The target is a DUF2750 domain-containing protein from Chitinophaga, possibly a single domain of it: MKIVSQKEVDNVVKLSPVERYKYALKWIADGEVIYTLTEDGEFEISEVDGHQLFPVWSAPVFAELFAVGEWGNCKVQSFTLAEFESGILPLINENDYLLNVFPVNGRAGFVVELDEFLEDLDKELDYYK

The starting design is a 63-residue minibinder: RNPYEGISPGNDDGSSELKSKRTPISEMIDHMEKLLRAAEKSGDPEGAAKYRKIRDDWIERQK

Predicted structure:
Amino acid sequence: MKIVSQKEVDNVVKLSPVERYKYALKWIADGEVIYTLTEDGEFEISEVDGHQLFPVWSAPVFAELFAVGEWGNCKVQSFTLAEFESGILPLINENDYLLNVFPVNGRAGFVVELDEFLEDLDKELDYYK
Amino acid sequence: RNPYEGISPGNDDGSSELKSKRTPISEMIDHMEKLLRAAEKSGDPEGAAKYRKIRDDWIERQK
Repeated sequence: MKIVSQKEVDNVVKLSPVERYKYALKWIADGEVIYTLTEDGEFEISEVDGHQLFPVWSAPVFAELFAVGEWGNCKVQSFTLAEFESGILPLINENDYLLNVFPVNGRAGFVVELDEFLEDLDKELDYYK
Repeated sequence: RNPYEGISPGNDDGSSELKSKRTPISEMIDHMEKLLRAAEKSGDPEGAAKYRKIRDDWIERQK
């Protein structure tokens, strides 16, 4: 589990979506764990302009901050990169989801296609070889 | 690649608000089951053990 100080939380959530994306990629690659939200045995999927978005965060504190209002009954779930690659990727591909990386305040984060996210994540993972 | 013609990459804070939708965890479990059965048929015991563990773990998380 990634431990994030309140000062870092306050600074990071104010970054632009592309800056939060770069931050999230780094910490997902370092921790090899991704966080999302579920409720009542279902993944929380967002929709904007006809696109369906699977939300991901790099640490549980950020998912918890998002889990208010409409998302107030959601639970934070973690999955390893192995679980992501074997179970989540097929789910995303079958449903044509986009990834919604590090959304805040009920608004979309950096919206990215699965293939682009995987390429960017692979680059970060190579750093830790 | 230009995947986001209808969605701004990295959306500004003034972008569209999200609406809540849902997809069952059982859909992921079904994918893990398919992977497990394929590993068993191909004689891949390491893959089978890996996929079985993931499937069983997410079944428990449903509860």

The site centres on a target strand running through F43, I45 and E47, with the acidic E39, E42 and E44 close by. The binder pairs a strand of its own with this edge. Its N-terminal loop reaches target H51 and V111, while its helices lie over target F79 and the stretch from E83 to N95.

All structures and binding outcomes here come from computation, not experiment. Each mutant is built on, and compared with, the best design so far, which we call the template.

For L18K, the predicted call is much better binding. L18 lies among target V48, F66, W71 and the G106–A108 loop. K18 leaves that pocket and takes over the backbone hydrogen bond that binder K19 made with target E47. The strand has slipped by a residue, bringing binder E17 into the pocket to hydrogen-bond with target S46, N100 and the loop backbone. The gain probably comes from this new register more than from the lysine's charge. L18K becomes the template.

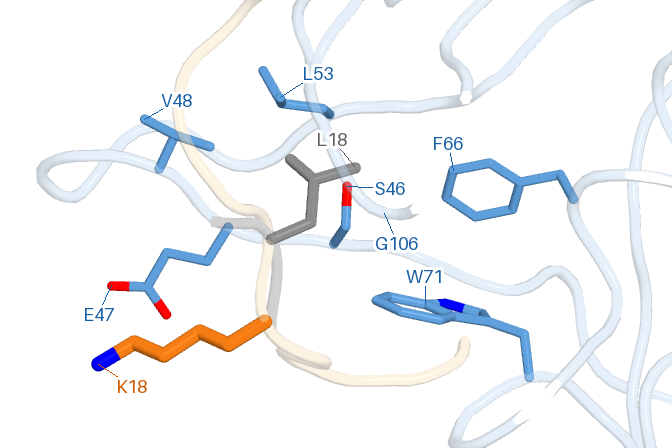
L18K near target E47, V48, F66 and W71, with the old side chain gray, the new one orange and target residues blue. Throughout, dashed lines are the polar contacts of just the one model drawn; some don't hold up in repeat predictions, and the text doesn't count them.

With E17K applied, predicted binding is reduced. K17 reaches the backbone of target F66 and V68 but gives up the glutamate's bonds to S46, N100 and A108. Binder G14 and S15 also release target R107 and A108. A carboxylate accepts hydrogen bonds where a lysine side chain can only donate, which may explain the poor fit. The template keeps E17.

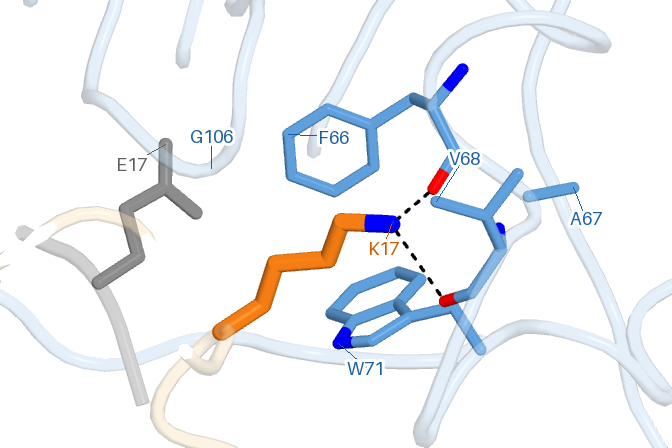
E17K with target F66, V68, W71 and G106, the old binder overlaid on the new pose.

After E17K and S20P together, the computed affinity is lower. The pose shifts, and K17 finds no stable partner. S20 bonds to the backbone of target I45 and to E47 and Q52, whereas proline, lacking both an amide hydrogen and a hydroxyl, only grazes I45. Since E17K is unfavorable alone, proline's share is uncertain. Neither is kept.

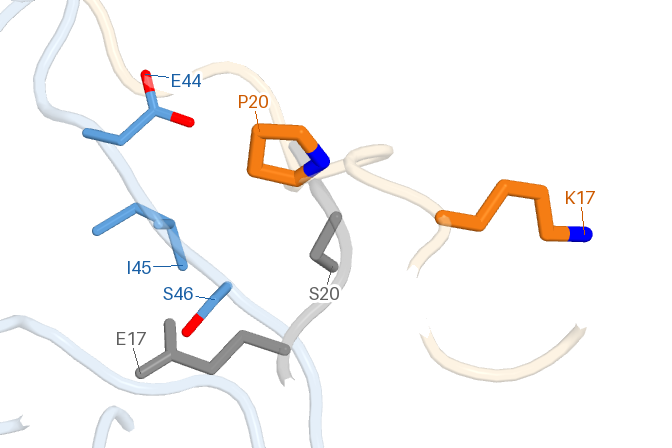
E17K and S20P with target E44, I45 and S46, the old binder overlaid on the new pose.

Introducing I7K leaves the predicted affinity about where it was. I7, in the N-terminal loop, rests against target V48, H51 and V111. The lysine abandons them and merely brushes target E116, and binder N2 loses its contacts too. This hydrophobic patch apparently contributes little, and the template stands.

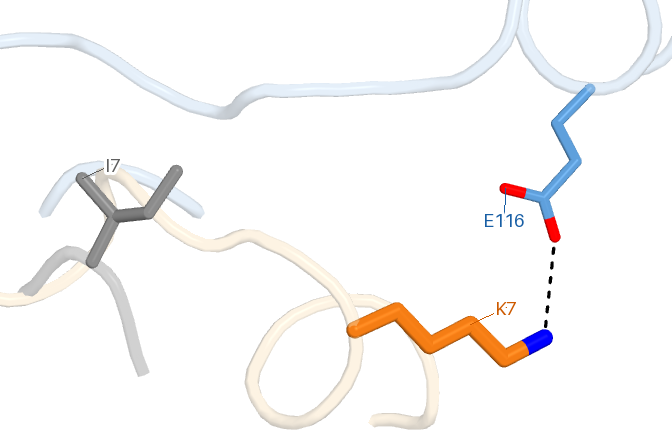
I7K with target E116, the old binder overlaid on the new pose.

For the H31F mutant, modelled binding deteriorates. H31, in the first helix, touches target P90 and hydrogen-bonds to E94. Phenylalanine spreads over target P90, L91 and E94 but cannot form that bond. A larger nonpolar ring may sit badly beside the carboxylate, so the template keeps histidine.

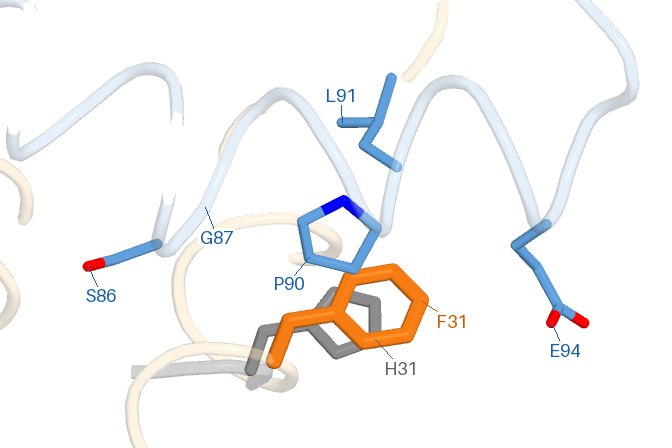
H31F with target P90, L91 and E94.

A mutant carrying E5A, I25M, H31D and Q62M is expected to associate about as readily as the template. Positions 5 and 62 make little or no contact. M25 keeps the backbone bond to target G41 and adds T38 and F79, while D31 trades a hydrogen bond for likely repulsion from target E94. Gains and losses may cancel, or the histidine's bond may matter little. None is carried forward.

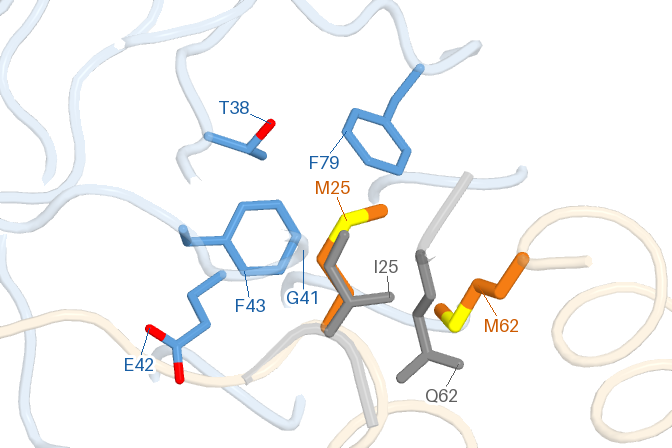
I25M and Q62M with target T38, G41, F43 and F79.

For H31E with R61M, the predicted call is much worse binding. No reliable pose emerges, so we know only the old contacts. Glutamate would put a negative charge near target E94. Methionine, in the second helix, could not reproduce the arginine's hydrogen bonds to target Q77 and S78 or its salt bridge to E83. We cannot divide the blame, and both are dropped.

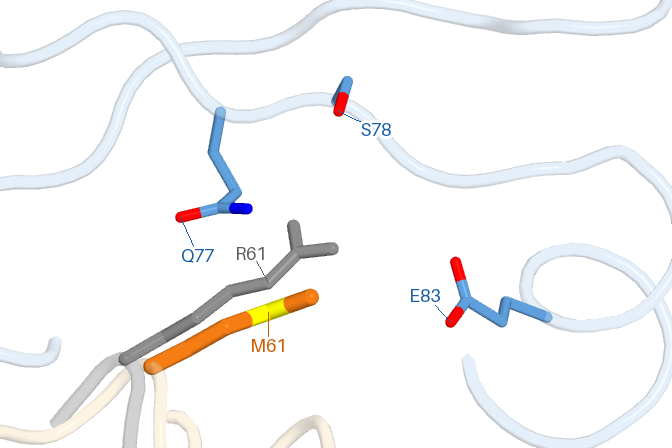
R61M with target Q77, S78 and E83.

With R22H applied, binding is presumably weakened, according to the model. R22 projects from the strand into the target's acidic cluster, forming salt bridges with E39 and E42. The shorter, mostly neutral histidine hydrogen-bonds to target E42 and E44 but makes no salt bridge. Reach and positive charge both seem useful here, and R22 stays.

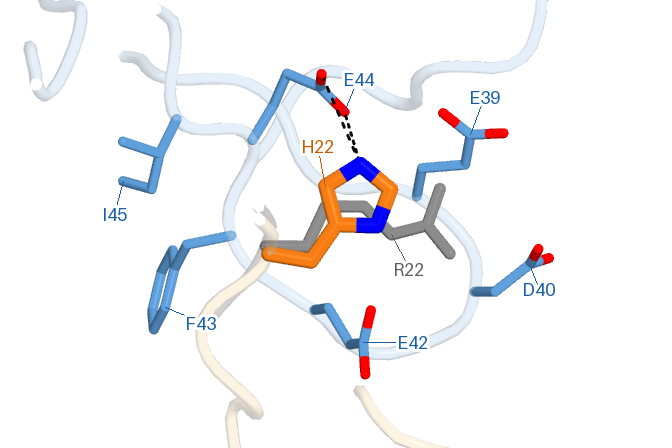
R22H with target E39, E42 and E44.

After R22Y and H31Y, the predicted affinity is far lower. The complex cannot be placed with confidence. Tyrosine removes the charge facing target E39 and E42 and puts a bulky ring beside target P90 and E94. Both changes resemble earlier unfavorable single mutations, though neither is isolated here. The template is unchanged.

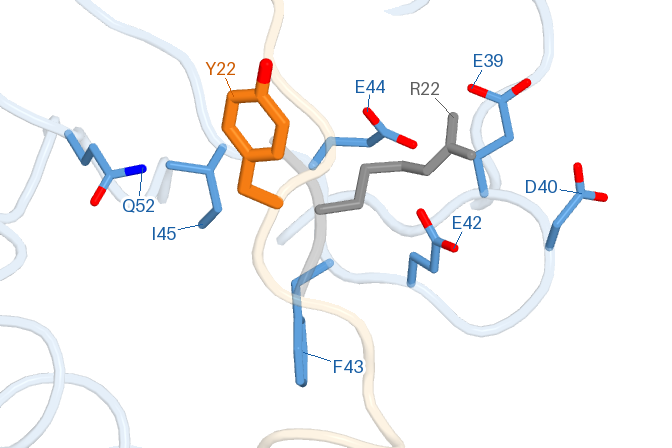
R22Y with target E39, E42, E44 and Q52.

Introducing P24E and E27D sharply lowers the computed affinity. P24, between the strand and first helix, only skims the target, whereas E24 presses a negative charge against target E42. The shorter D27 loses the hydrogen bond to target N95, and binder K21 loses its backbone pairing with target I45. Repulsion and loosened pairing are plausible causes, and the mutant is set aside.

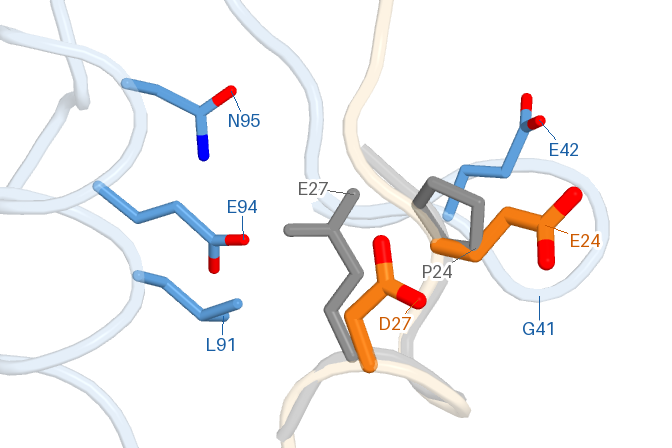
P24E and E27D with target E42, L91, E94 and N95.

For the S8M mutant, predicted binding persists essentially unchanged. S8 hovers near target P17 and G109, and methionine settles against target V111. Extra nonpolar contact in this loop seems to buy little, so serine remains.

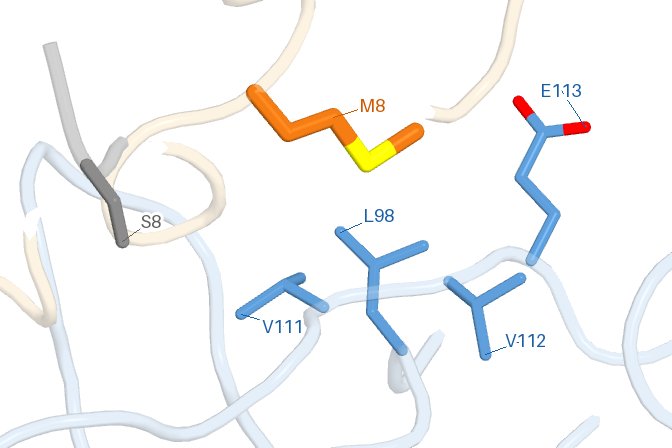
S8M with target L98, V111 and E113, the old binder overlaid on the new pose.

The R61N mutant is modelled as associating about as readily as the template, and is not adopted. Asparagine keeps the hydrogen bond to target Q77 but loses S78 and the E83 salt bridge, while binder W58 gains contact with target Q77. The bridge therefore looks dispensable, and its loss alone is unlikely to explain the result for H31E with R61M.

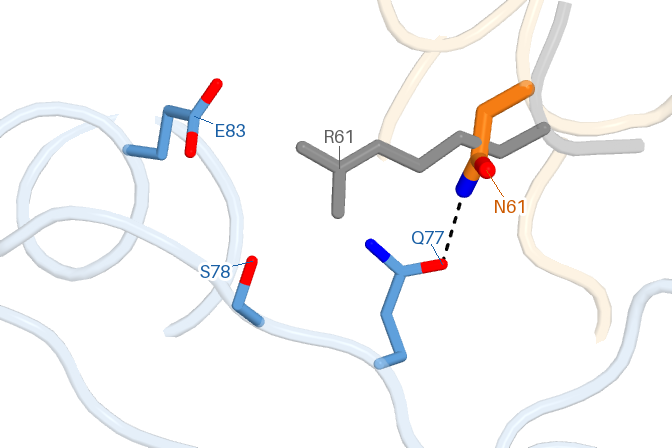
R61N with target Q77, S78 and E83.

For R1K, S20E, M28I and L35F together, the predicted call is much worse binding. E20 keeps its bonds to target I45 and Q52, but now confronts target E47 with a like charge where serine offered a hydrogen bond. I28 exchanges target I88 for L91, F35 withdraws from target S86, and K1 has no lasting contact. Binder G14 and S15 again release the target loop. Repulsion is a reasonable suspect, though unproven, and none is kept.

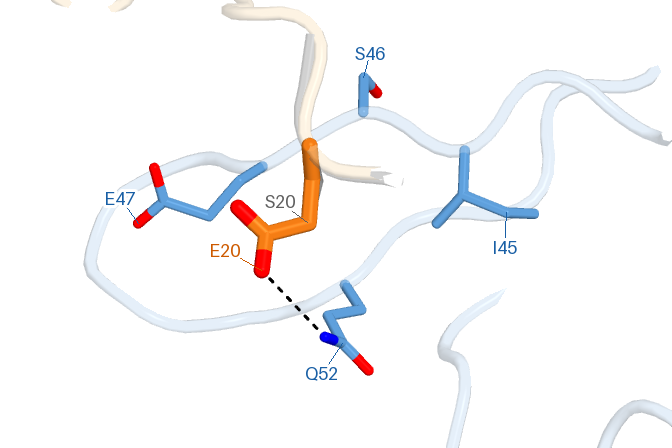
S20E with target I45, E47 and Q52.

With S16M and R61K applied, predicted binding is enhanced. S16 makes only glancing contacts, while the longer methionine lies against target G106 and R107, perhaps securing the segment beside binder E17. K61 touches target Q77 without the arginine's polar bonds, and binder K21 regains contact with target I45. Methionine is the more obvious contributor, but it is not tested alone. This mutant becomes the template.

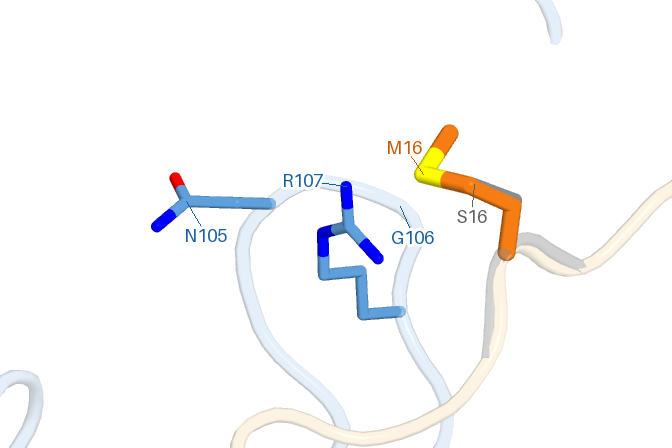
S16M with target N105, G106 and R107.

After R1A, I7L, P9G and P24G, the computed affinity is higher. A1 and G9 have no persistent partners. L7 keeps target H51 and V111 and swaps V48 for D49. G24 makes a backbone hydrogen bond to target E42, as do binder I25 and S26. Replacing proline frees an amide hydrogen and may let the start of the helix gather around that carboxylate, though credit belongs to the set. All four enter the template.

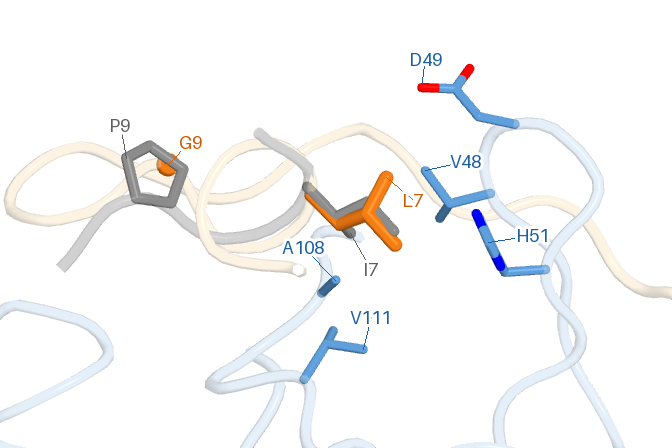
I7L and P9G with target V48, D49, H51 and V111.

Introducing Y4D, E17R, K21I and I25F greatly lowers the predicted affinity. The pose shifts. D4 loses the tyrosine's contacts with target H51, L98, V111 and E113. R17 leaves the pocket and pairs with the backbone of target E47, suggesting another change of register. I21 gains nonpolar contacts but loses hydrogen bonds to target I45 and Y97, and F25 loses its bond to target E42. With so much disturbed, no single cause stands out. The template stays.

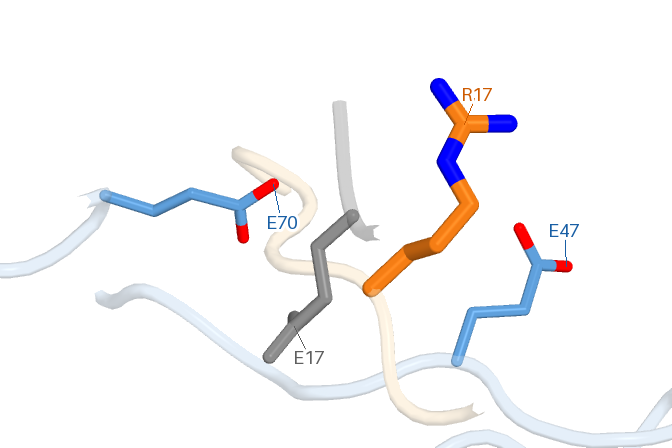
E17R with target E47 and E70, the old binder overlaid on the new pose.

For the S8T, N11E, S15E and E17K mutant, modelled binding deteriorates greatly. There is no trustworthy pose to inspect. In the template, S8 bonds to the backbone of target G109 and V111, N11 lightly touches target S16 and P17, and S15 pairs with target A108. Losing E17 fits the earlier results, but the other mutations may add to the damage. None is retained.

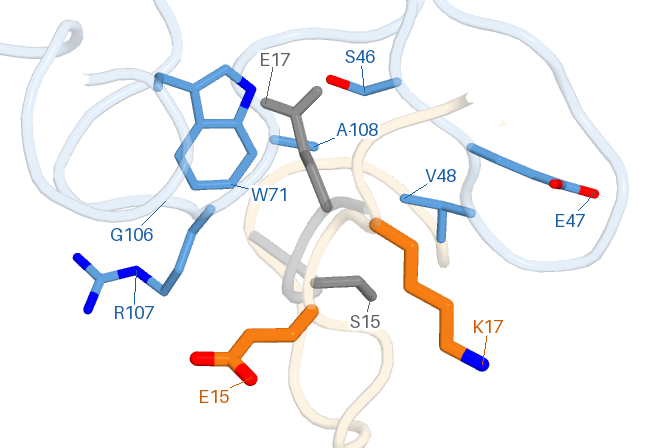
E17K and S15E with target S46, V48, R107 and A108.

The best design overall carries R1A, I7L, P9G, S16M, L18K, P24G and R61K. It has a confidently modelled interface and is predicted to bind far better than the start: ANPYEGLSGGNDDGSMEKKSKRTGISEMIDHMEKLLRAAEKSGDPEGAAKYRKIRDDWIEKQK

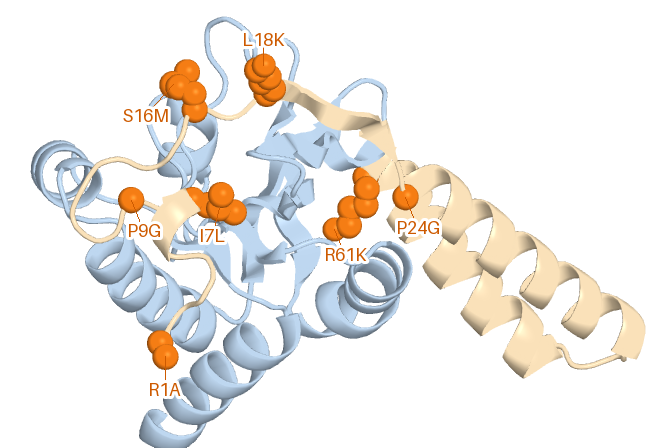
The final complex, with the target pale blue, the binder pale orange and side chains that differ from the start as orange spheres.

The predictions favor, above all, a binder strand paired with target F43, I45 and E47, in the register that accompanies K18. That register places binder E17 against target S46, N100 and the G106–A108 loop, and every mutant with a basic residue at 17 fares worse. Binder position 22 favors a long, positive side chain facing the target's acidic cluster. Less certainly, because they change only in combinations, position 20 suits a small hydrogen-bonding residue, 16 a methionine against the target loop, and 24 a glycine that lets the backbone meet target E42.

Binder Y4 and W58 supply aromatic contacts on either flank, the first at target L98 and V111 and the second at target F43 and F79, though neither is tested alone. Binder positions 7 and 8 tolerate change, and 61 accepts arginine, asparagine or lysine. The predictions argue against large nonpolar rings at 31, and suggest avoiding proline within the strand and new acidic side chains beside target E42 or E47.